Changing a nanobody against a FeoA domain protein

The target is a FeoA domain protein from Veillonellaceae: MPLSMLQRGESGVVKSIHGKQKDIRHLADLGVVVGATVKAVNEIEGNIIIEVKGSRLAMNKIMANRIILDV

The starting nanobody, numbered sequentially along its chain, is: QVQLQESGGGLVQPGGSLRLSCAASGFTVSSYLMGWVRQAPGEGREWVSAINPSGSEIYYADSVKGRFTIARDNVKNTLYLLMDSLKSDDTAVYYCARRRERRGGNGRAYFYWGQGTQVTVSS

Structure prediction before any mutation:
Amino acid sequence: MPLSMLQRGESGVVKSIHGKQKDIRHLADLGVVVGATVKAVNEIEGNIIIEVKGSRLAMNKIMANRIILDV
Amino acid sequence: QVQLQESGGGLVQPGGSLRLSCAASGFTVSSYLMGWVRQAPGEGREWVSAINPSGSEIYYADSVKGRFTIARDNVKNTLYLLMDSLKSDDTAVYYCARRRERRGGNGRAYFYWGQGTQVTVSS
């Protein structure tokens, strides 16, 4: 299920990440890798705020659609 | 009370088709994110498809894209999974799932799901 479909307060484990290698590496630098647990914290003006390893980060829905979770 | 009753599973040959049904009671199927989850023996759960409340966003796992179709009948309050071109790898128990209201932060039980229906693809 894509990260963009998570409701506030739901968590999932990253199963796969699709897209350009630059974007996959950028997500990996922020802790968003296969096997990581991510939690949806909030949504603000089309951006999703997630928590991963105790840190919060924002991404647009296009990027969130590329992150597939096992929920 | 929320209830989900899956049906329509069975034994089919490779290349065959099935339609799974999920009769819902205690809620309206178009008011919640719903989907289909499968589990093969000795395997974890796999989301094969999901549909958001408006029907504007639909997810399919790469393993089923082009072969499976999720659908709803709001009059019958029923969720469907239309399965075509079935393969042996599709053999699993299929569960209907509905998003659950948040019940606290520690559990991963964010969904209701039913008892499941067995799909077996074998020659």

All structures and effects on binding described here come from a structure prediction model, and none was measured in a laboratory.

What happens when R99Q puts a glutamine into the binder's CDR3 loop? The variant is predicted to bind far more weakly, so the starting design remains the current lead, on which the next change is made. Arg99 forms a salt bridge with target Glu10 and hydrogen bonds to target Gln7 and the Met5 backbone. Glutamine is shorter and uncharged, so it cannot supply the salt bridge. That is a likely cause, though the variant has no reliable placement on the target to confirm it.

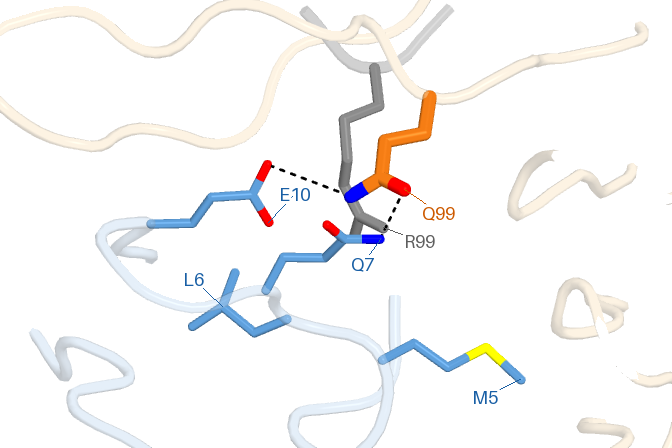
R99Q is shown with the old side chain in gray, the new one in orange, and target Met5, Leu6, Gln7 and Glu10 in blue. The close-ups each come from a single predicted structure, whose polar contacts are dashed; the text follows the consensus of the predictions, so the two can differ.

How does Y110R, further along CDR3, affect binding? Predicted binding is about the same, and the change is not kept. Tyr110 hydrogen bonds to the backbone of target Gly9 and rests against Glu10 and Ser11, while the arginine finds no lasting partner. New contacts elsewhere may compensate: binder Arg103 takes up a bond to the Gly9 backbone, and binder Ala50 meets target Met5.

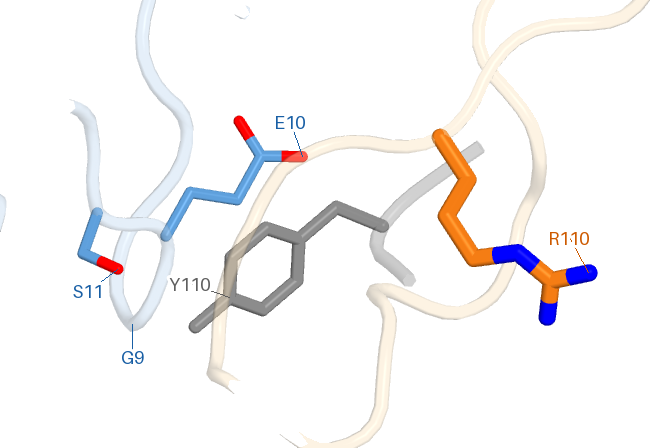
Y110R is shown with target Gly9, Glu10 and Ser11.

Does a smaller side chain in CDR1, L33V, make a difference? The variant is inferior by the score and is set aside. Binder Leu33 lies against target Met5, a pairing of hydrophobic side chains. Valine is also hydrophobic but has less reach, and it may fall short of the methionine. The modelled complex is too uncertain to show this directly.

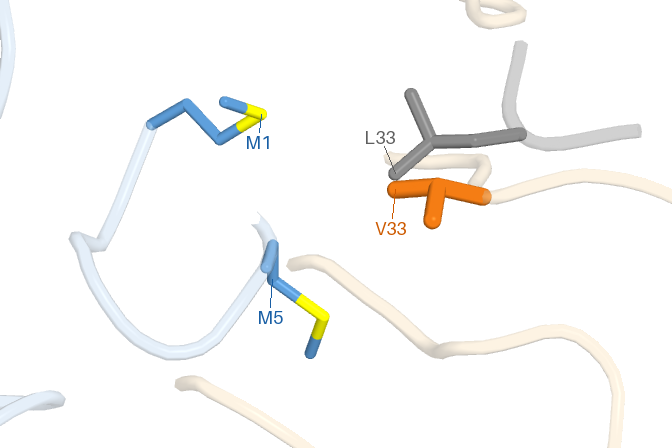
L33V appears with target Met1 and Met5.

What does Y59Q do in CDR2? It is predicted to bind much more weakly than the current lead. Binder Tyr59 covers a nonpolar patch made of target Met1, Pro2, Met5 and Ile68. With glutamine there, no dependable binding arrangement emerges. A flexible polar amide is probably a poor substitute for a broad aromatic ring on such a surface.

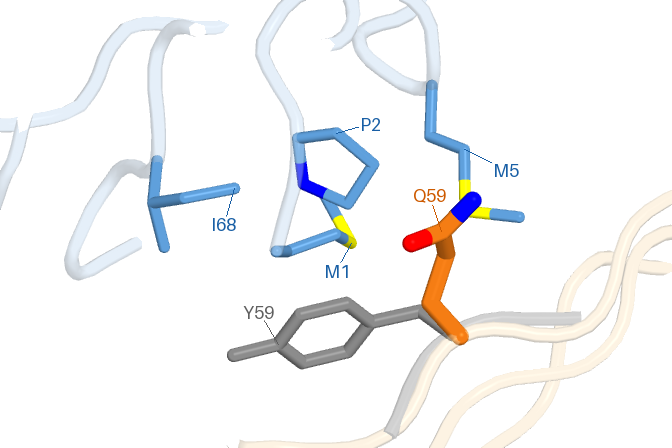
Y59Q is overlaid on the earlier design's pose, with target Met1, Pro2, Met5 and Ile68.

How does the binder fare with L33V/N52S/E101R/F111L, which alters all three loops? By the score it is inferior, and its position on the target is unresolved. In the current lead, Leu33 contacts target Met5, and Phe111 sits against target Met1 and Val71. Binder Asn52 only grazes Met5, and Glu101 has no regular partner. Shrinking both hydrophobic side chains may loosen the fit, but L33V is already unfavorable alone, so this step says little about the other changes.

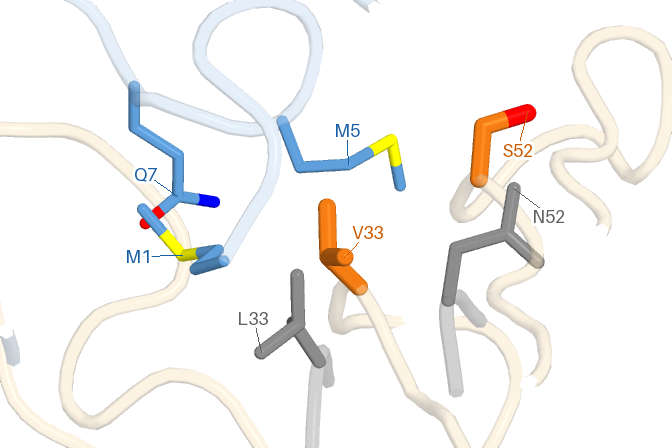
L33V/N52S is drawn with target Met1, Met5 and Gln7.

What comes of Y59T/R102N/R108N/Y110R? This combination is predicted to bind far more weakly, with no trustworthy model of the complex. Threonine removes the binder's ring from the patch around target Pro2 and Ile68. In CDR3, Arg102 and Arg108 only brush target Arg8 and Val13, respectively, and Y110R alone is neutral. Loss of the ring is a plausible cause, in line with Y59Q, although this step does not isolate it.

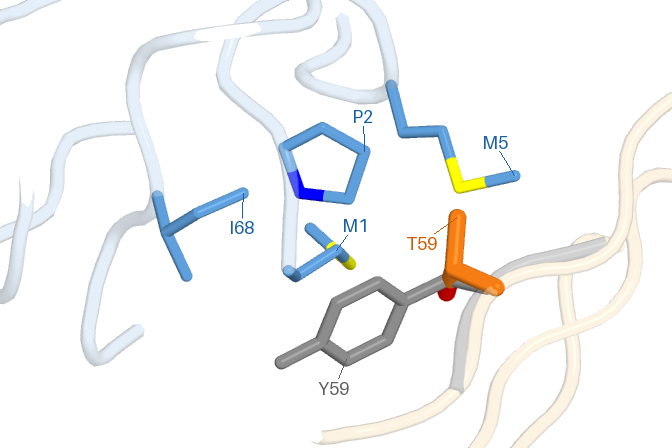
Y59T is superimposed on the earlier design's pose, with target Met1, Pro2, Met5 and Ile68.

And if the changes are E57Y/Y59F/R99W/Y110R? The result is inferior by the score, and the starting design stays. Binder Glu57 lies at the fringe of target Met5, and phenylalanine at 59 retains a ring while giving up the hydroxyl. Tryptophan at 99 cannot reproduce arginine's charge pairing with target Glu10, which may outweigh any benefit from added aromatic surface. The new contacts cannot be assigned with confidence.

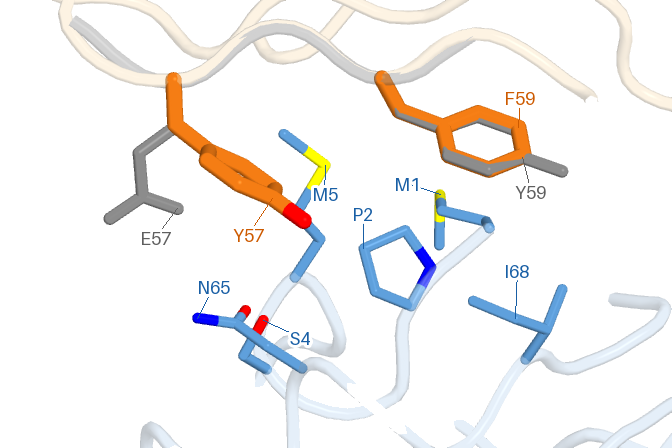
E57Y/Y59F is overlaid on the earlier design's pose, with target residues including Pro2, Met5, Asn65 and Ile68.

Where does L33V/R99Y/Y110Q/F111I leave the design? It is far inferior by the score and has no well-defined position on the target. Each replaced binder residue has a role: Leu33 against target Met5, Arg99 with Gln7 and Glu10, Tyr110 along Gly9 to Ser11, and Phe111 against Met1 and Val71. Disturbing polar and hydrophobic contacts together probably costs too much, but their shares cannot be separated.

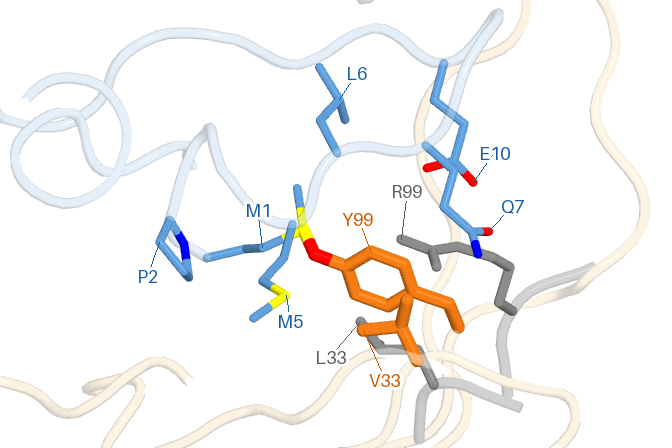
L33V/R99Y appears with target residues including Met1, Met5, Gln7 and Glu10.

What is the effect of A50S/I58Y/R102P/R108D, spread over CDR2 and CDR3? The variant is predicted to bind much more weakly and cannot be placed reliably. The old contacts do not explain this, since binder Ala50 and Ile58 merely skim target Met5, and the arginines hardly reach target Arg8 and Val13. Proline may restrict the loop, or the charge reversal at 108 may matter, but these are conjectures.

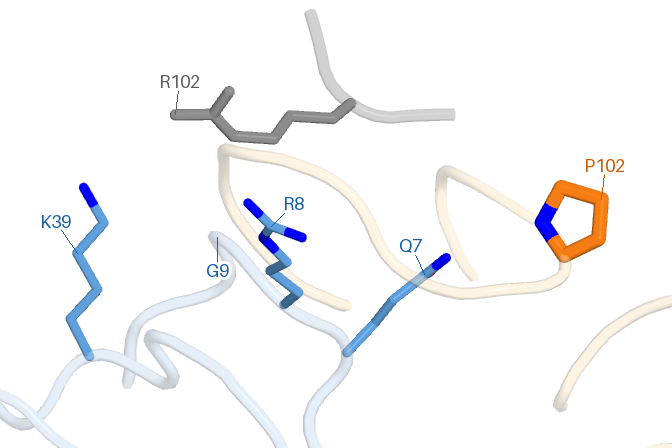
R102P is placed on the earlier design's pose, with target Gln7, Arg8, Gly9 and Lys39.

How does tryptophan do in CDR2, with Y59W? This variant is predicted to bind more tightly and becomes the current lead. Trp59 keeps the tyrosine's contacts with target Pro2 and Ile68, gives up those with Met1 and Met5, and reaches Asn65, where it also hydrogen bonds to the backbone. The larger ring, with its NH donor, seems well suited to a nonpolar patch beside a target helix.

The contacts of CDR3 shift as well. Binder Gly107 and Ala109 now form backbone-to-backbone hydrogen bonds with Ser11 in a target strand, while binder Tyr110 stops leaning on Glu10 and Ser11. Part of the gain may therefore arise away from the changed residue.

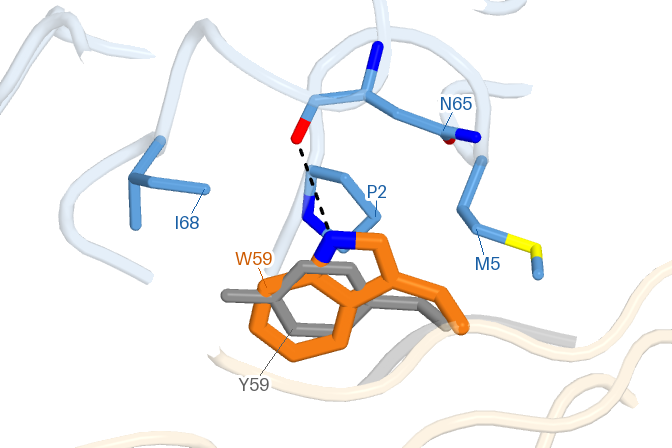
Y59W is shown with the old binder overlaid on the new pose, beside target Pro2, Met5, Asn65 and Ile68.

With Trp59 in place, what does N106G do? It leaves predicted binding essentially unchanged and is not carried forward. Asn106 in CDR3 has no persistent contact with the target, and the glycine comes only faintly within reach of target Gly9. Little is lost or gained at the interface, which fits the outcome.

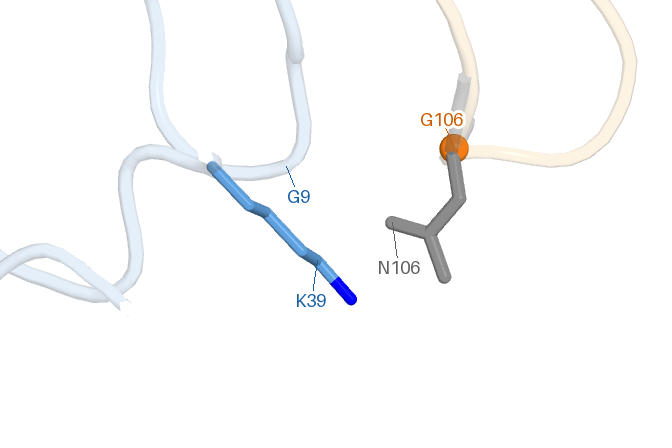
N106G is drawn with target Gly9 and Lys39.

What follows from L33M/W59M/R99F/G107I? The design is far inferior to the current lead by the score, and no convincing complex is predicted. Methionines replace the binder's leucine on target Met1 and Met5 and its tryptophan on Pro2, Asn65 and Ile68. Phenylalanine at 99 cannot form the salt bridge with target Glu10, and a branched isoleucine at 107 might hinder backbone pairing with target Ser11. Any of these could contribute.

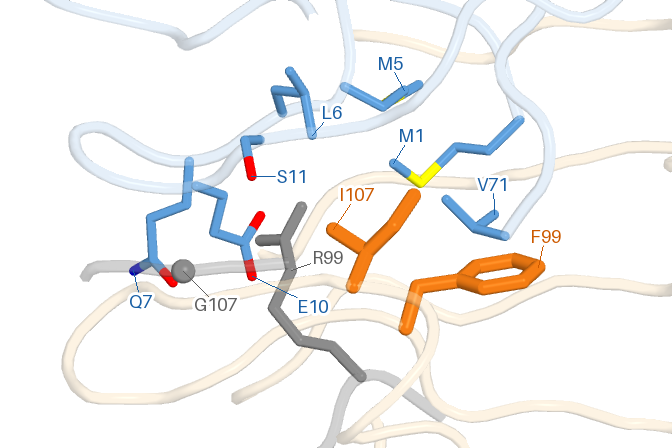
R99F/G107I is superimposed on the earlier design's pose, with target residues including Met5, Gln7, Glu10 and Ser11.

What happens when A109W enlarges a small CDR3 side chain? The variant is predicted to bind far more weakly. Binder Ala109 pairs its backbone with that of target Ser11. Tryptophan instead spreads over target Met1, Met5, Leu6, Glu10, Leu69 and Val71 and hydrogen bonds to Glu10, but the Ser11 pairing is gone. The bulky ring may pull the loop out of line with the strand, so touching more of the target need not help.

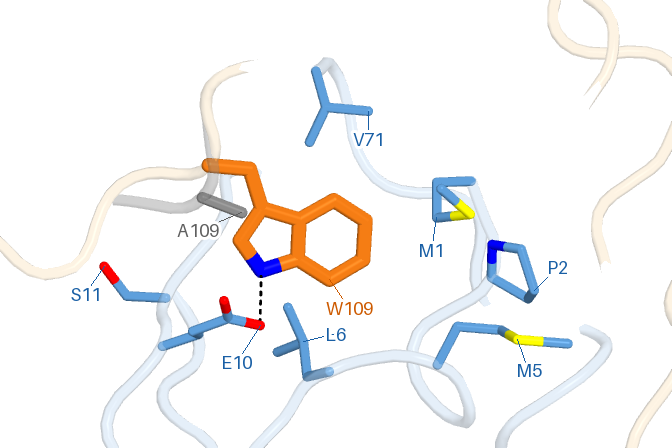
A109W appears with target residues including Met1, Leu6, Glu10, Ser11 and Val71.

How does R102F, also in CDR3, compare? It is level with the current lead by the score and is not adopted. Binder Arg102 rests against target Glu10, whereas phenylalanine makes no consistent contact. The arginine apparently contributes little, even with an acidic target residue beside it.

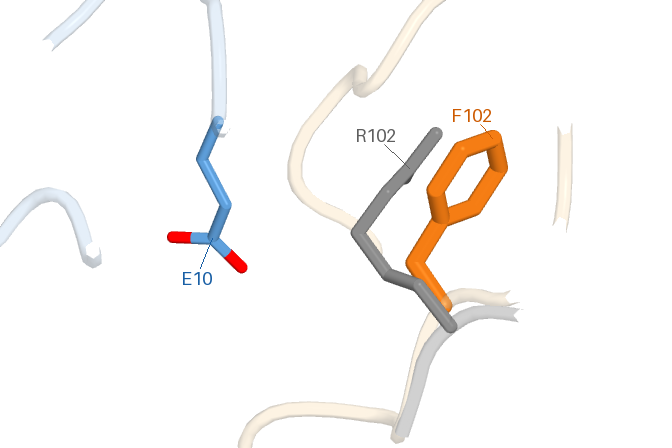
R102F is shown with target Glu10.

What about leucine at the same position, R102L? This design is superior by the score and takes over as the current lead. Leu102 stays against target Glu10 and adds contact with Gly9, while binder Glu101 gains a hydrogen bond to target Gln7. Since phenylalanine also removes the charge and brings no gain, the benefit probably comes from how leucine's shape fits this spot.

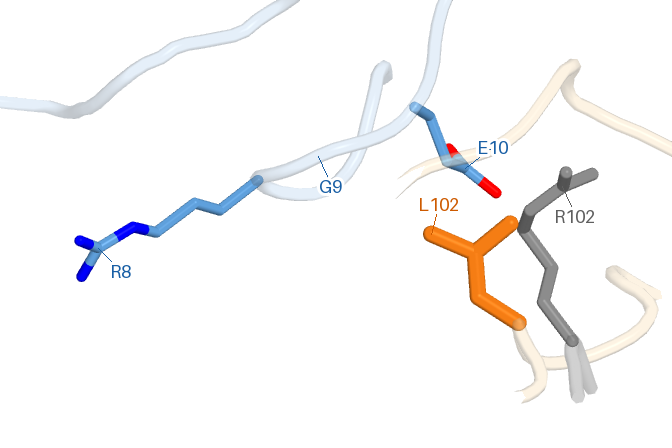
R102L is shown with target Arg8, Gly9 and Glu10.

On the design carrying Trp59 and Leu102, what does A109I bring? It is predicted to bind more weakly, so the current lead keeps its alanine. Ile109 retains contact with target Glu10 and reaches the hydrophobic Met1, Leu6 and Val71, but loses the backbone bond to Ser11. Binder Gly107 loses its backbone bond to target Gly9, Leu102 also leaves Gly9, and the bond to target Gln7 passes from binder Glu101 to Arg99. As with tryptophan, added side-chain contact seems not to repay the lost backbone pairing.

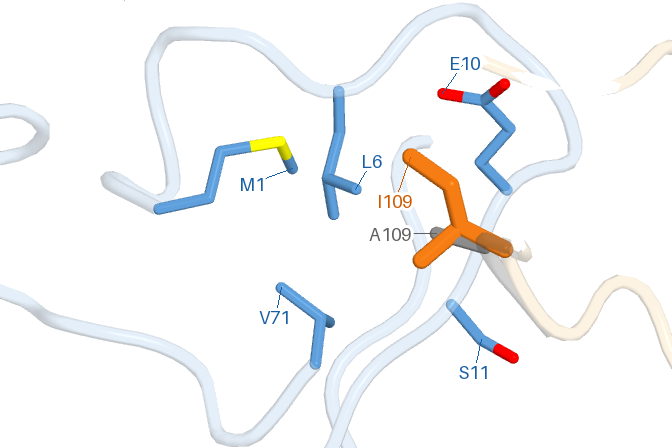
A109I is drawn with target Met1, Leu6, Glu10, Ser11 and Val71.

How does N106E/R108P/A109I/Y110K turn out? The combination is predicted to bind more tightly, and all its changes pass into the current lead. Where binder Asn106 only skirts target Gly9 and Lys39, Glu106 settles against Gly9 and forms a salt bridge with Lys39. Pro108 gives up the arginine's hydrogen bond to the backbone of target Asp70 and lightly touches Ser11. Lys110, like the tyrosine it replaces, has no stable target contact.

Binder Ile109 again meets target Met1, Leu6, Glu10 and Val71, but this time it keeps the backbone bond to Ser11. Binder Gly107 adds a bond to Ser11, while Arg99 again replaces Glu101 at target Gln7 and Leu102 leaves Gly9. The proline or the new salt bridge may hold the loop so that isoleucine fits without breaking the pairing, though no single change can be credited.

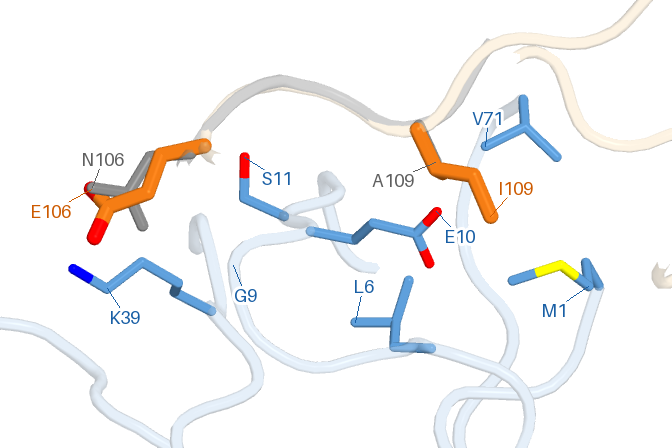
N106E/A109I appears with target residues including Leu6, Gly9, Ser11, Lys39 and Val71.

What does removing the side chain with I109G do? The variant is far inferior by the score and is dropped. Glycine has nothing to fill the space that binder Ile109 occupies among target Met1, Leu6 and Val71. Its flexibility may also unsettle the backbone pairing with target Ser11, but the predicted arrangement is too doubtful to tell.

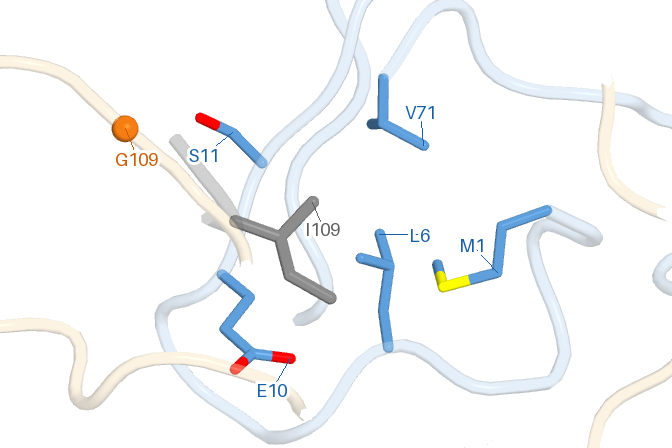
I109G is overlaid on the earlier design's pose, with target Met1, Leu6, Glu10, Ser11 and Val71.

The best design overall carries Y59W/R102L/N106E/R108P/A109I/Y110K. It is predicted to bind far more tightly than the starting nanobody, and its interface is modelled with confidence.

Its sequence is: QVQLQESGGGLVQPGGSLRLSCAASGFTVSSYLMGWVRQAPGEGREWVSAINPSGSEIWYADSVKGRFTIARDNVKNTLYLLMDSLKSDDTAVYYCARRRELRGGEGPIKFYWGQGTQVTVSS

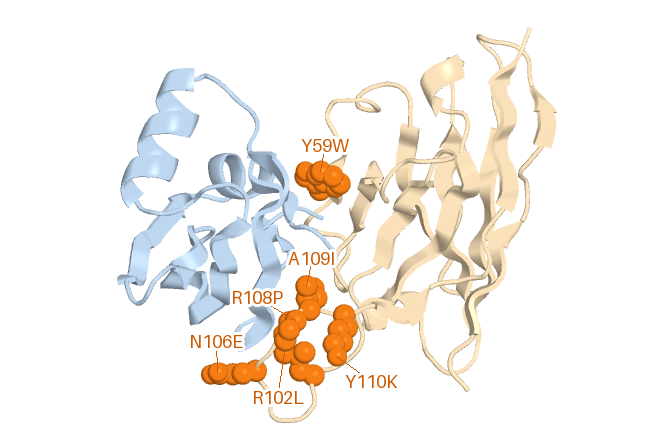
The whole complex is shown with the target in pale blue, the binder in pale orange and the side chains that differ from the start as orange spheres.

The predictions favor a binder that covers the target's nonpolar surface: tryptophan at 59 over target Pro2 and Ile68, leucine at 33 on Met5, and the binder's aromatic Trp47 and Phe111 against target Met1 and Val71. They also favor arginine at 99 to pair with target Glu10, leucine at 102 beside it, and a CDR3 backbone that bonds to target Ser11 through binder positions 107 and 109. Isoleucine at 109 is favored only in the combination that preserves this pairing, which also sets a glutamate at 106 opposite target Lys39. The predictions argue against losing the arginine at 99, a small or polar replacement for the ring at 59, a shorter side chain at 33, and either glycine or tryptophan at 109.